# Nanobody substitutions against an excisionase-family DNA binding domain

The target is the DNA binding domain of an excisionase-family protein from unclassified Bacteroidales.

Target sequence: MNANERLTIEEAAAYIGYAPSYLRKLMMRGKIPYRKFGKRCFFFREDIDAAIFFASKEVNCCIKGTKRN

Starting nanobody, numbered sequentially along the chain: QVQLVESGGGSVQAGGSLRLSCAASGQTDSILDLGWFRQAPGKEREGVAALDVGDGDTYYADSVKGRFTVSLDNAKNTVYLQMNSLKPEDTALYYCAALALLTDEGGHPYLAVYWGQGTQVTVSA

Predicted starting complex, target first:
């Protein structure tokens, strides 16, 4: 298992179940945790999972993937 | 930046109790949530308990409800995990995590997650 797996924006969007353009909006608005190295942005899966868990204290439909399948 | 240091791990017999501590330092005013995660060998890291720093609201994984309690001492910037009625299945490396809302050099908000180093909990049958 790779706990430090680095995800591109496309991979993170697929993991969460968002369109990549929507994920970029969330990044710009400070609504999802990401890392920056120079001009490149990437994610760690553990950071995303933690943010989702923190959002779960009430009815949580915003960060979880695949709402519309 | 936020730093997290866990303590309180150890070995205990099933049915026993432990209390974990996680001291936060740095830009602690920026912390929105504090929580505990755990990872057993060969398994994915999973959420255990979370606390909203603003209102004190808490959330627990189903597997620990009624046995674990998360609490915050704001004066010390320390979150605790009281673990009662421990089972061998609770054996894991326990991590403290913080979700913080920070501002970059351009004044733009961004979210960051910070992790501690982990503290081992071992529950023997």
């Amino acid at each position: 298992m790779n706990a430090n797996e680095r995800l591109t924006i496309e991979e993170a969007a697929a993991y969460i179940g968002y369109a990549p353009s929507y994920l970029r909006k969330l990044m710009m608005r400070g609504k999802i945790p990401y890392r920056k190295f120079g001009k490149r942005c990437f994610f760690f899966r553990e950071d995303i999972d933690a943010a989702i868990f923190f959002a779960s204290k009430e009815v949580n439909c915003c960060i979880k993937g695949t709402k519309r399948n | 930046q936020v730093q997290l240091v866990e303590s309180g791990g150890g070995s205990v017999q099933a049915g026993g109790s432990l209390r974990l501590s996680c001291a936060a330092s740095g830009q602690t005013d920026s912390i929105l949530d504090l929580g505990w995660f755990r990872q057993a060998p060969g398994k994915e890291r999973e959420g255990v308990a979370a606390l909203d720093v603003g209102d004190g609201d808490t959330y627990y994984a189903d597997s620990v409800k009624g046995r674990f309690t998360v609490s915050l001492d704001n004066a010390k910037n320390t979150v605790y995990l009281q673990m009662n009625s421990l089972k061998p299945e609770d054996t894991a490396l326990y991590y403290c995590a913080a979700l913080a809302l920070l501002t970059d050099e351009g004044g733009h908000p961004y979210l960051a997650v910070y992790w501690g180093q982990g503290t081992q909990v071992t529950v023997s049958a």

All structures and binding outcomes here are computed predictions, and none comes from a laboratory measurement.

## D57→E

The binder's D57, in CDR2, only grazes the target's K57 and E58. Lengthening it to glutamate leaves predicted affinity about the same. E57 keeps the charge and still only grazes the target's K57, so the extra reach seems to add little. The starting design remains the parent sequence.

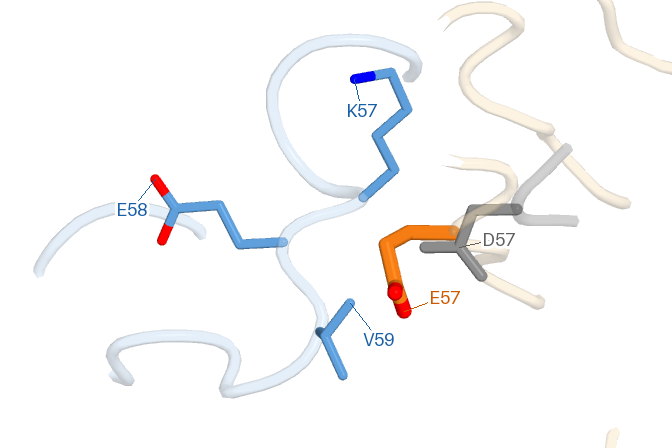
D57→E beside target K57, E58 and V59, with the old side chain in gray, the new one in orange and target residues in blue. Throughout, dashed lines are the polar contacts of just the one model drawn; the discussion ignores those that don't recur across predictions.

## H108→Q

In CDR3, the binder's H108 has no consistent contact with the target. The predicted effect of glutamine here is neutral. Q108 finds no steady partner either, and the substitution is not kept.

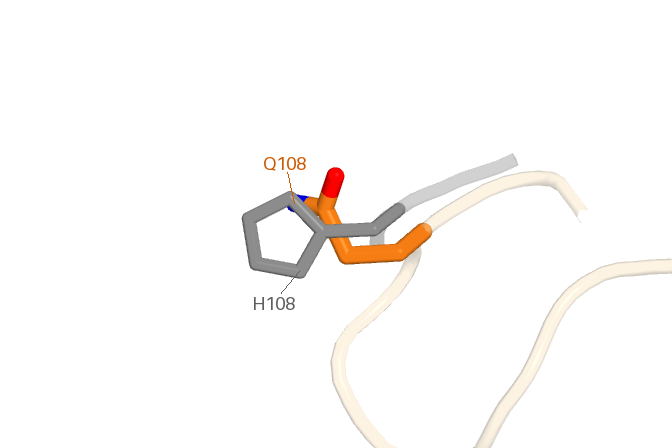
H108→Q, with no target residue near enough to be drawn.

## L111→H

The binder's L111, in CDR3, lies against the target loop G30, K31, I32 and P33. With histidine in its place, predicted affinity falls. H111 hydrogen-bonds to the G30 backbone and still touches K31, but gives up I32 and P33. The salt bridge from binder D52 to target K57 also disappears. A polar ring is probably a poor replacement for leucine's nonpolar fit, and L111 stays.

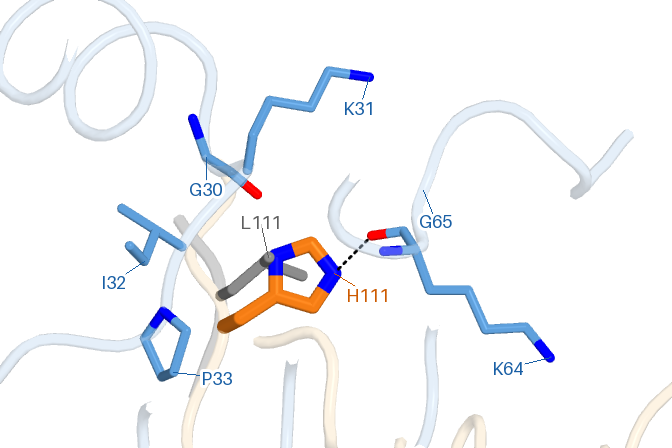
L111→H with target G30, K31, I32, P33, K64 and G65.

## D33→N

The binder's D33, in CDR1, rests on the target's F54. Replacing it with asparagine has a positive predicted effect. N33 keeps that contact, and the binder's R45 now meets the target's E46. Burying a neutral amide against an aromatic ring plausibly costs less than burying a carboxylate of the same size. This mutant becomes the parent sequence.

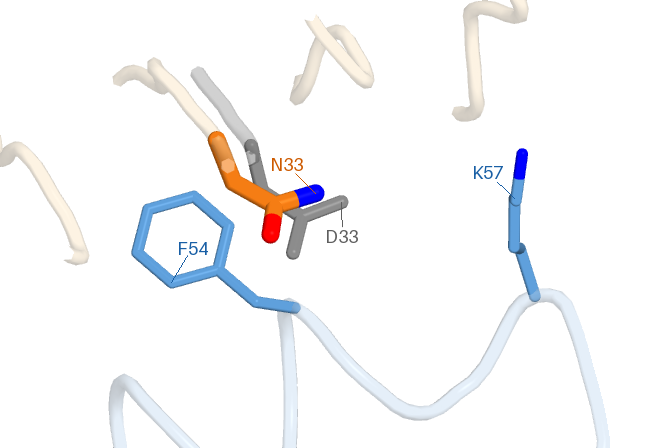
D33→N with target F54 and K57.

## H108→Q in the N33 background

The binder's H108 still lacks a steady partner on the target. Changing it to glutamine makes no appreciable difference to predicted affinity. Q108 brushes the target's M28, apparently too lightly to matter, and the parent sequence is unchanged.

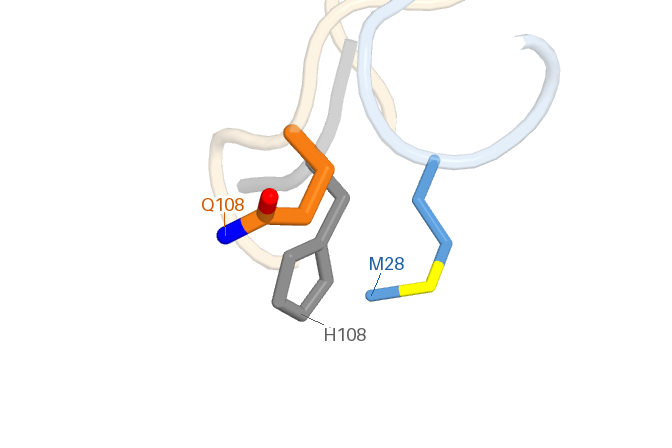
H108→Q near target M28.

## D57→E in the N33 background

In this parent sequence, the binder's D57 forms a salt bridge with the target's K57. Predicted affinity holds level with glutamate. E57 preserves the bridge and also leans on the lysine. Elsewhere, binder E44 gains contact with target M1, while binder R45 leaves target E46. Either acid seems able to serve the lysine, and D57 is retained.

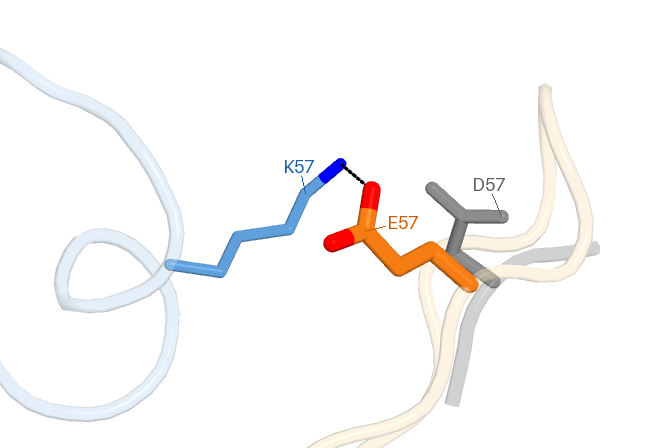
D57→E beside target K57.

## H108→R

Arginine replaces the binder's H108, which makes no stable target contact. The predicted effect is negligible. R108 is long enough to lie against the target's M28, but that contact brings no evident benefit, perhaps because it is peripheral. Histidine stays.

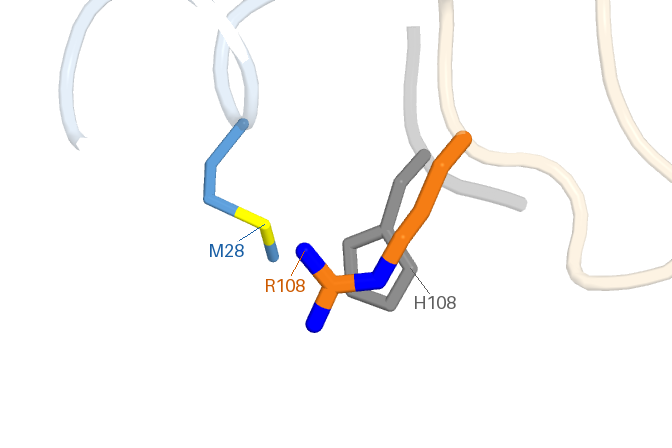
H108→R beside target M28.

## Y59→K

The binder's Y59, in CDR2, touches the target's F54 and K57 and hydrogen-bonds to the F54 backbone. With lysine here, predicted affinity is essentially unchanged. K59 rests on the target's F53 and hydrogen-bonds to its backbone and to S56. One long side chain with a polar tip appears to stand in for another, and the substitution is not adopted.

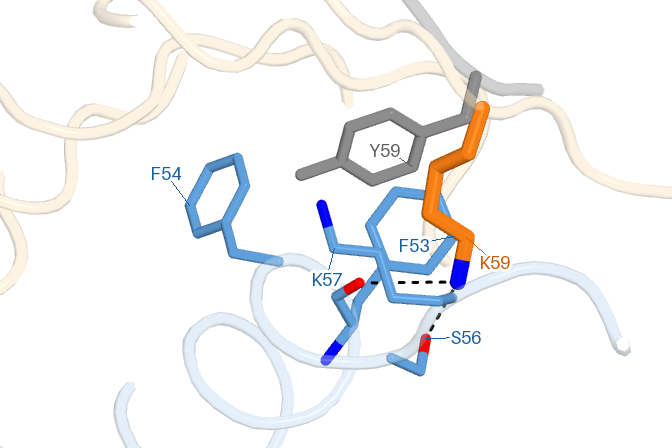
Y59→K with target F53, F54, S56 and K57.

## V113→I

The binder's V113, in CDR3, sits against the target's P33 and D47. Enlarging it to isoleucine has a negative predicted effect. I113 keeps those contacts and also reaches the target's A50 and F54, so lost contacts do not explain the result. The added carbon may crowd a space that valine already fills. V113 stays.

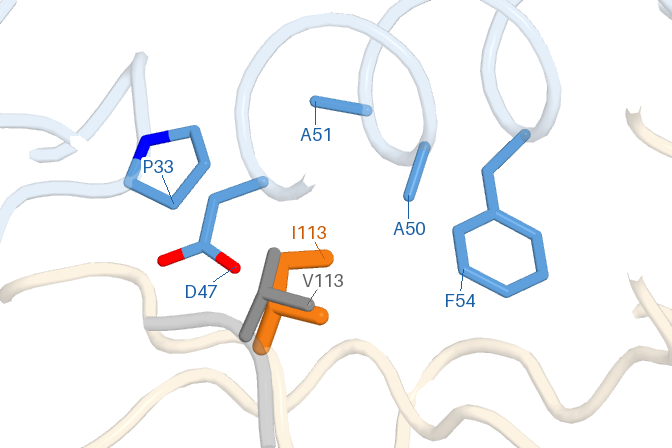
V113→I with target P33, D47, A50, A51 and F54.

## D55→S and V113→I

This mutant alters the binder's D55, which forms a salt bridge from CDR2 to the target's K57, and V113, which touches the target's P33 and D47. Predicted affinity falls. S55 has no steady contact, while I113 again extends to the target's A50 and F54. Losing the bridge may hurt, but V113→I is unfavorable alone, so the share due to serine is uncertain. Neither substitution is kept.

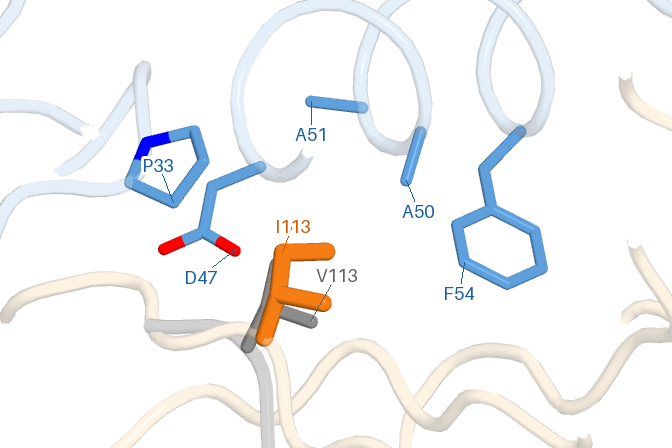
V113→I in the double mutant, with target P33, D47, A50, A51 and F54.

## L102→F

The binder's L102, in CDR3, makes no lasting contact with the target. When it becomes phenylalanine, predicted affinity rises. F102 has no steady target contact either, but the binder's P109 now settles against the target's R29 and G30. The benefit is probably indirect, with the ring favoring a CDR3 shape that brings P109 to the surface. The parent sequence now carries N33 and F102.

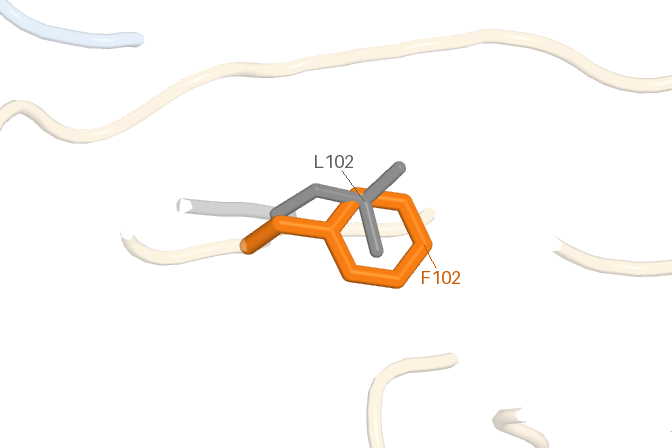
L102→F, with no target residue close enough to be drawn.

## L111→F

Phenylalanine replaces the binder's L111, which spans the target loop from G30 to P33. The predicted effect is strongly negative. F111 retains G30, K31 and P33 but loses I32. Binder Y59 also loses its hydrogen bond and packing with target F54, and binder P109 leaves target R29.

Both rings tried at this position lose I32 and disturb distant contacts. The site therefore seems to need leucine's branched shape as well as its hydrophobicity, and leucine is retained.

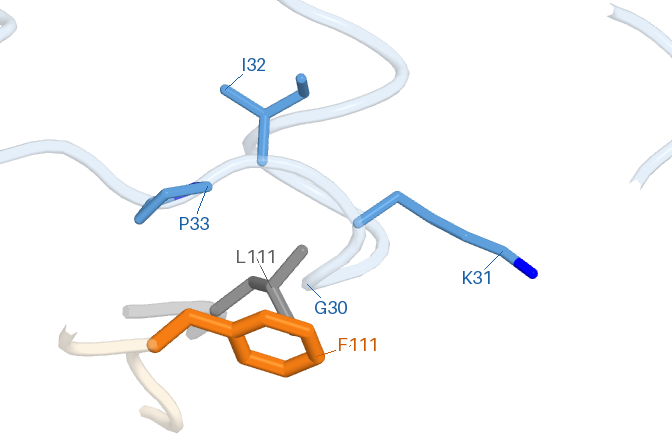
L111→F with target G30, K31, I32 and P33.

## F102→L and A112→S

In the binder's CDR3, F102, which has no steady target contact, reverts to leucine, and A112, which skims the target's P33, becomes serine. Together they lower predicted affinity. L102 has no steady partner and S112 still only skims P33, but binder P109 loses target R29 and G30. This reverses what L102→F gained, making the reversion the likelier cause, although serine is not tested alone. The parent sequence stands.

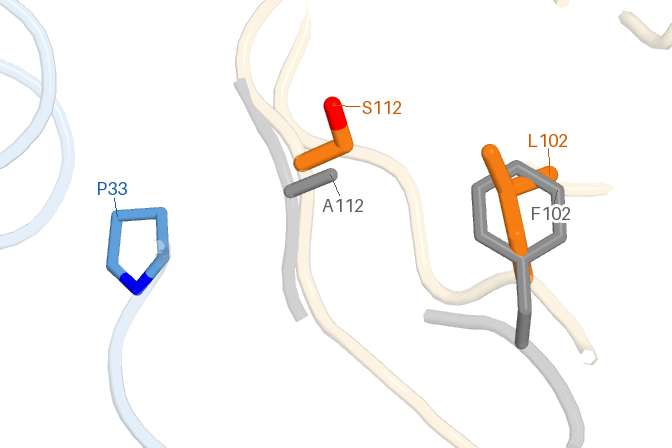
A112→S and F102→L, with target P33.

## H108→D and P109→E

The binder's H108 lightly touches the target's M28, and its neighbor P109 lies on the target's R29 and G30. Making both acidic has a negative predicted effect. D108 has no steady contact, E109 only grazes G30, and binder Y110 loses its packing against target Y34. No salt bridge to R29 appears. Removing proline may loosen the loop, though the two substitutions cannot be separated here. Both are discarded.

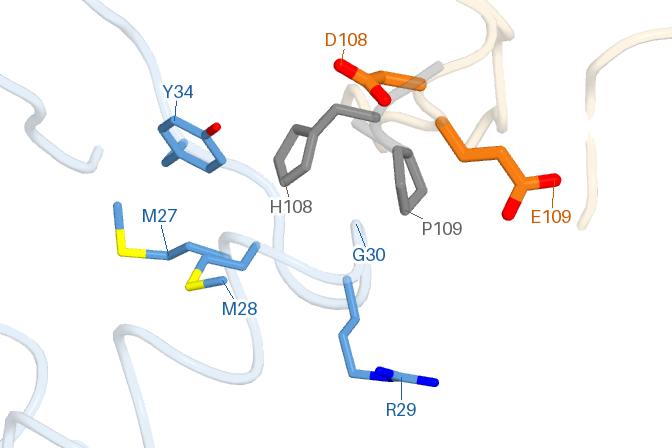
P109→E and H108→D with target M27, M28, R29, G30 and Y34.

## H108→Q in the N33, F102 background

Glutamine replaces the binder's H108, which now just reaches the target's M28. Predicted affinity hardly moves. Q108 makes the same faint contact, which supports the view that this position contributes little directly. H108 remains.

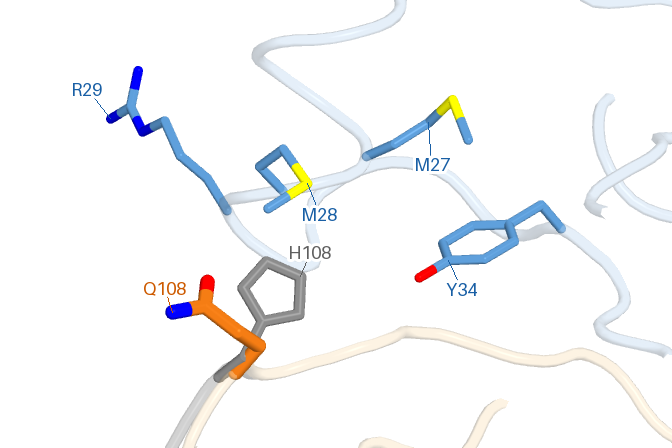
H108→Q with target M27, M28, R29 and Y34.

## G35→I

The binder's G35, in CDR1, makes only marginal contact with the target's F54. With isoleucine here, predicted affinity falls sharply. I35 presses on the target's A50 and F53, and the nanobody shifts its pose. Binder L99 gains target A50 and A51, but binder F37 loses target F53 and F54, and binder D52 loses its salt bridge to target K57. Glycine probably leaves room that the target helix needs, and it stays in the parent sequence.

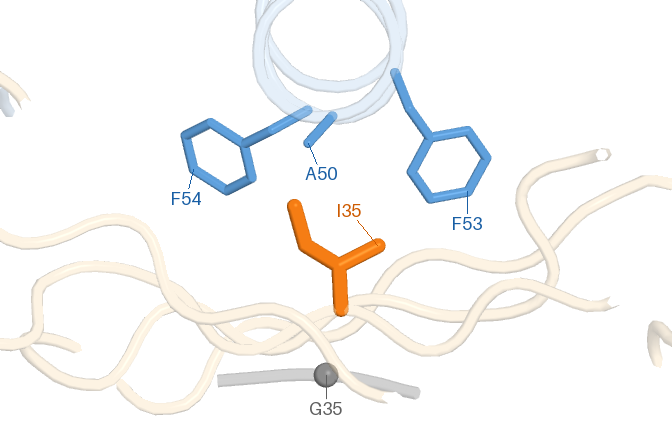
G35→I with target A50, F53 and F54.

## L99→E and A112→T

Both positions are in the binder's CDR3, where L99 rests on the target's F54 and A112 grazes the target's P33. The predicted effect of the pair is positive. E99 keeps the F54 contact, and T112 hydrogen-bonds to the backbone of the target's Y34. Binder D104 gains a salt bridge to target K36, while binder Y59 trades its hydrogen bond and packing with target F54 for contact with F53 and S56.

The new polar links may anchor CDR3 more firmly, but neither substitution is tested alone, so the credit belongs to the pair. Both are carried forward.

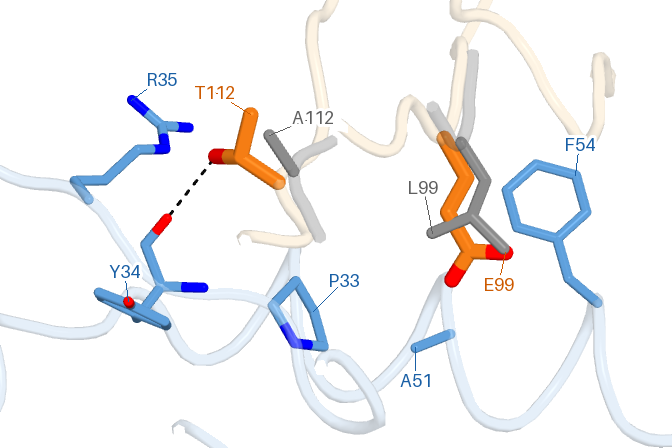
L99→E and A112→T with target P33, Y34, R35, A51 and F54.

## The resulting design and what the target favors

The best design overall carries D33→N, L99→E, L102→F and A112→T. Its predicted affinity is far higher than that of the starting nanobody, and its interface is modelled with confidence.

Final sequence: QVQLVESGGGSVQAGGSLRLSCAASGQTDSILNLGWFRQAPGKEREGVAALDVGDGDTYYADSVKGRFTVSLDNAKNTVYLQMNSLKPEDTALYYCAAEALFTDEGGHPYLTVYWGQGTQVTVSA

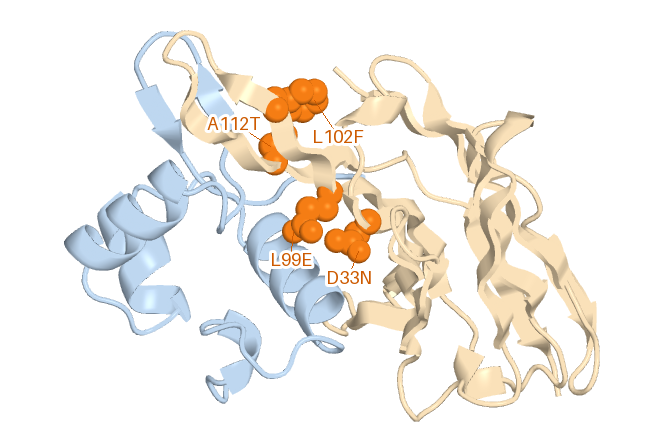
The whole final complex, with the target in pale blue, the binder in pale orange and side chains that differ from the start as orange spheres.

The predictions favor a close fit around the target helix bearing A50, F53 and F54. The binder's F37 and A50 supply nonpolar surface there, N33 and E99 border target F54, and W115 covers target E46 and A50 while hydrogen-bonding to D47. On the binder, neutral asparagine is preferred to aspartate at position 33, and glycine to isoleucine at 35. Position 59 accepts tyrosine or lysine.

Along the target's stretch from R29 to K36, the predictions favor aliphatic side chains of the right size, with leucine at binder position 111 and valine at 113, supported by P109. Binder Y110, L111 and T112 hydrogen-bond to the backbone of target Y34, and T112 is favored in combination with E99. Phenylalanine at binder position 102 seems to help by shaping the loop.

Acidic binder residues meet the target's lysines, with D52 and D55 bridging to K57 and D104 to K36. Binder position 57 takes either acid, and 108 accepts histidine, glutamine or arginine.

The predictions disfavor rings at binder position 111, added bulk at 35 or 113, and an acidic pair at 108 and 109. On this target, an added contact does not by itself raise predicted affinity, and a larger side chain can displace contacts the design already has.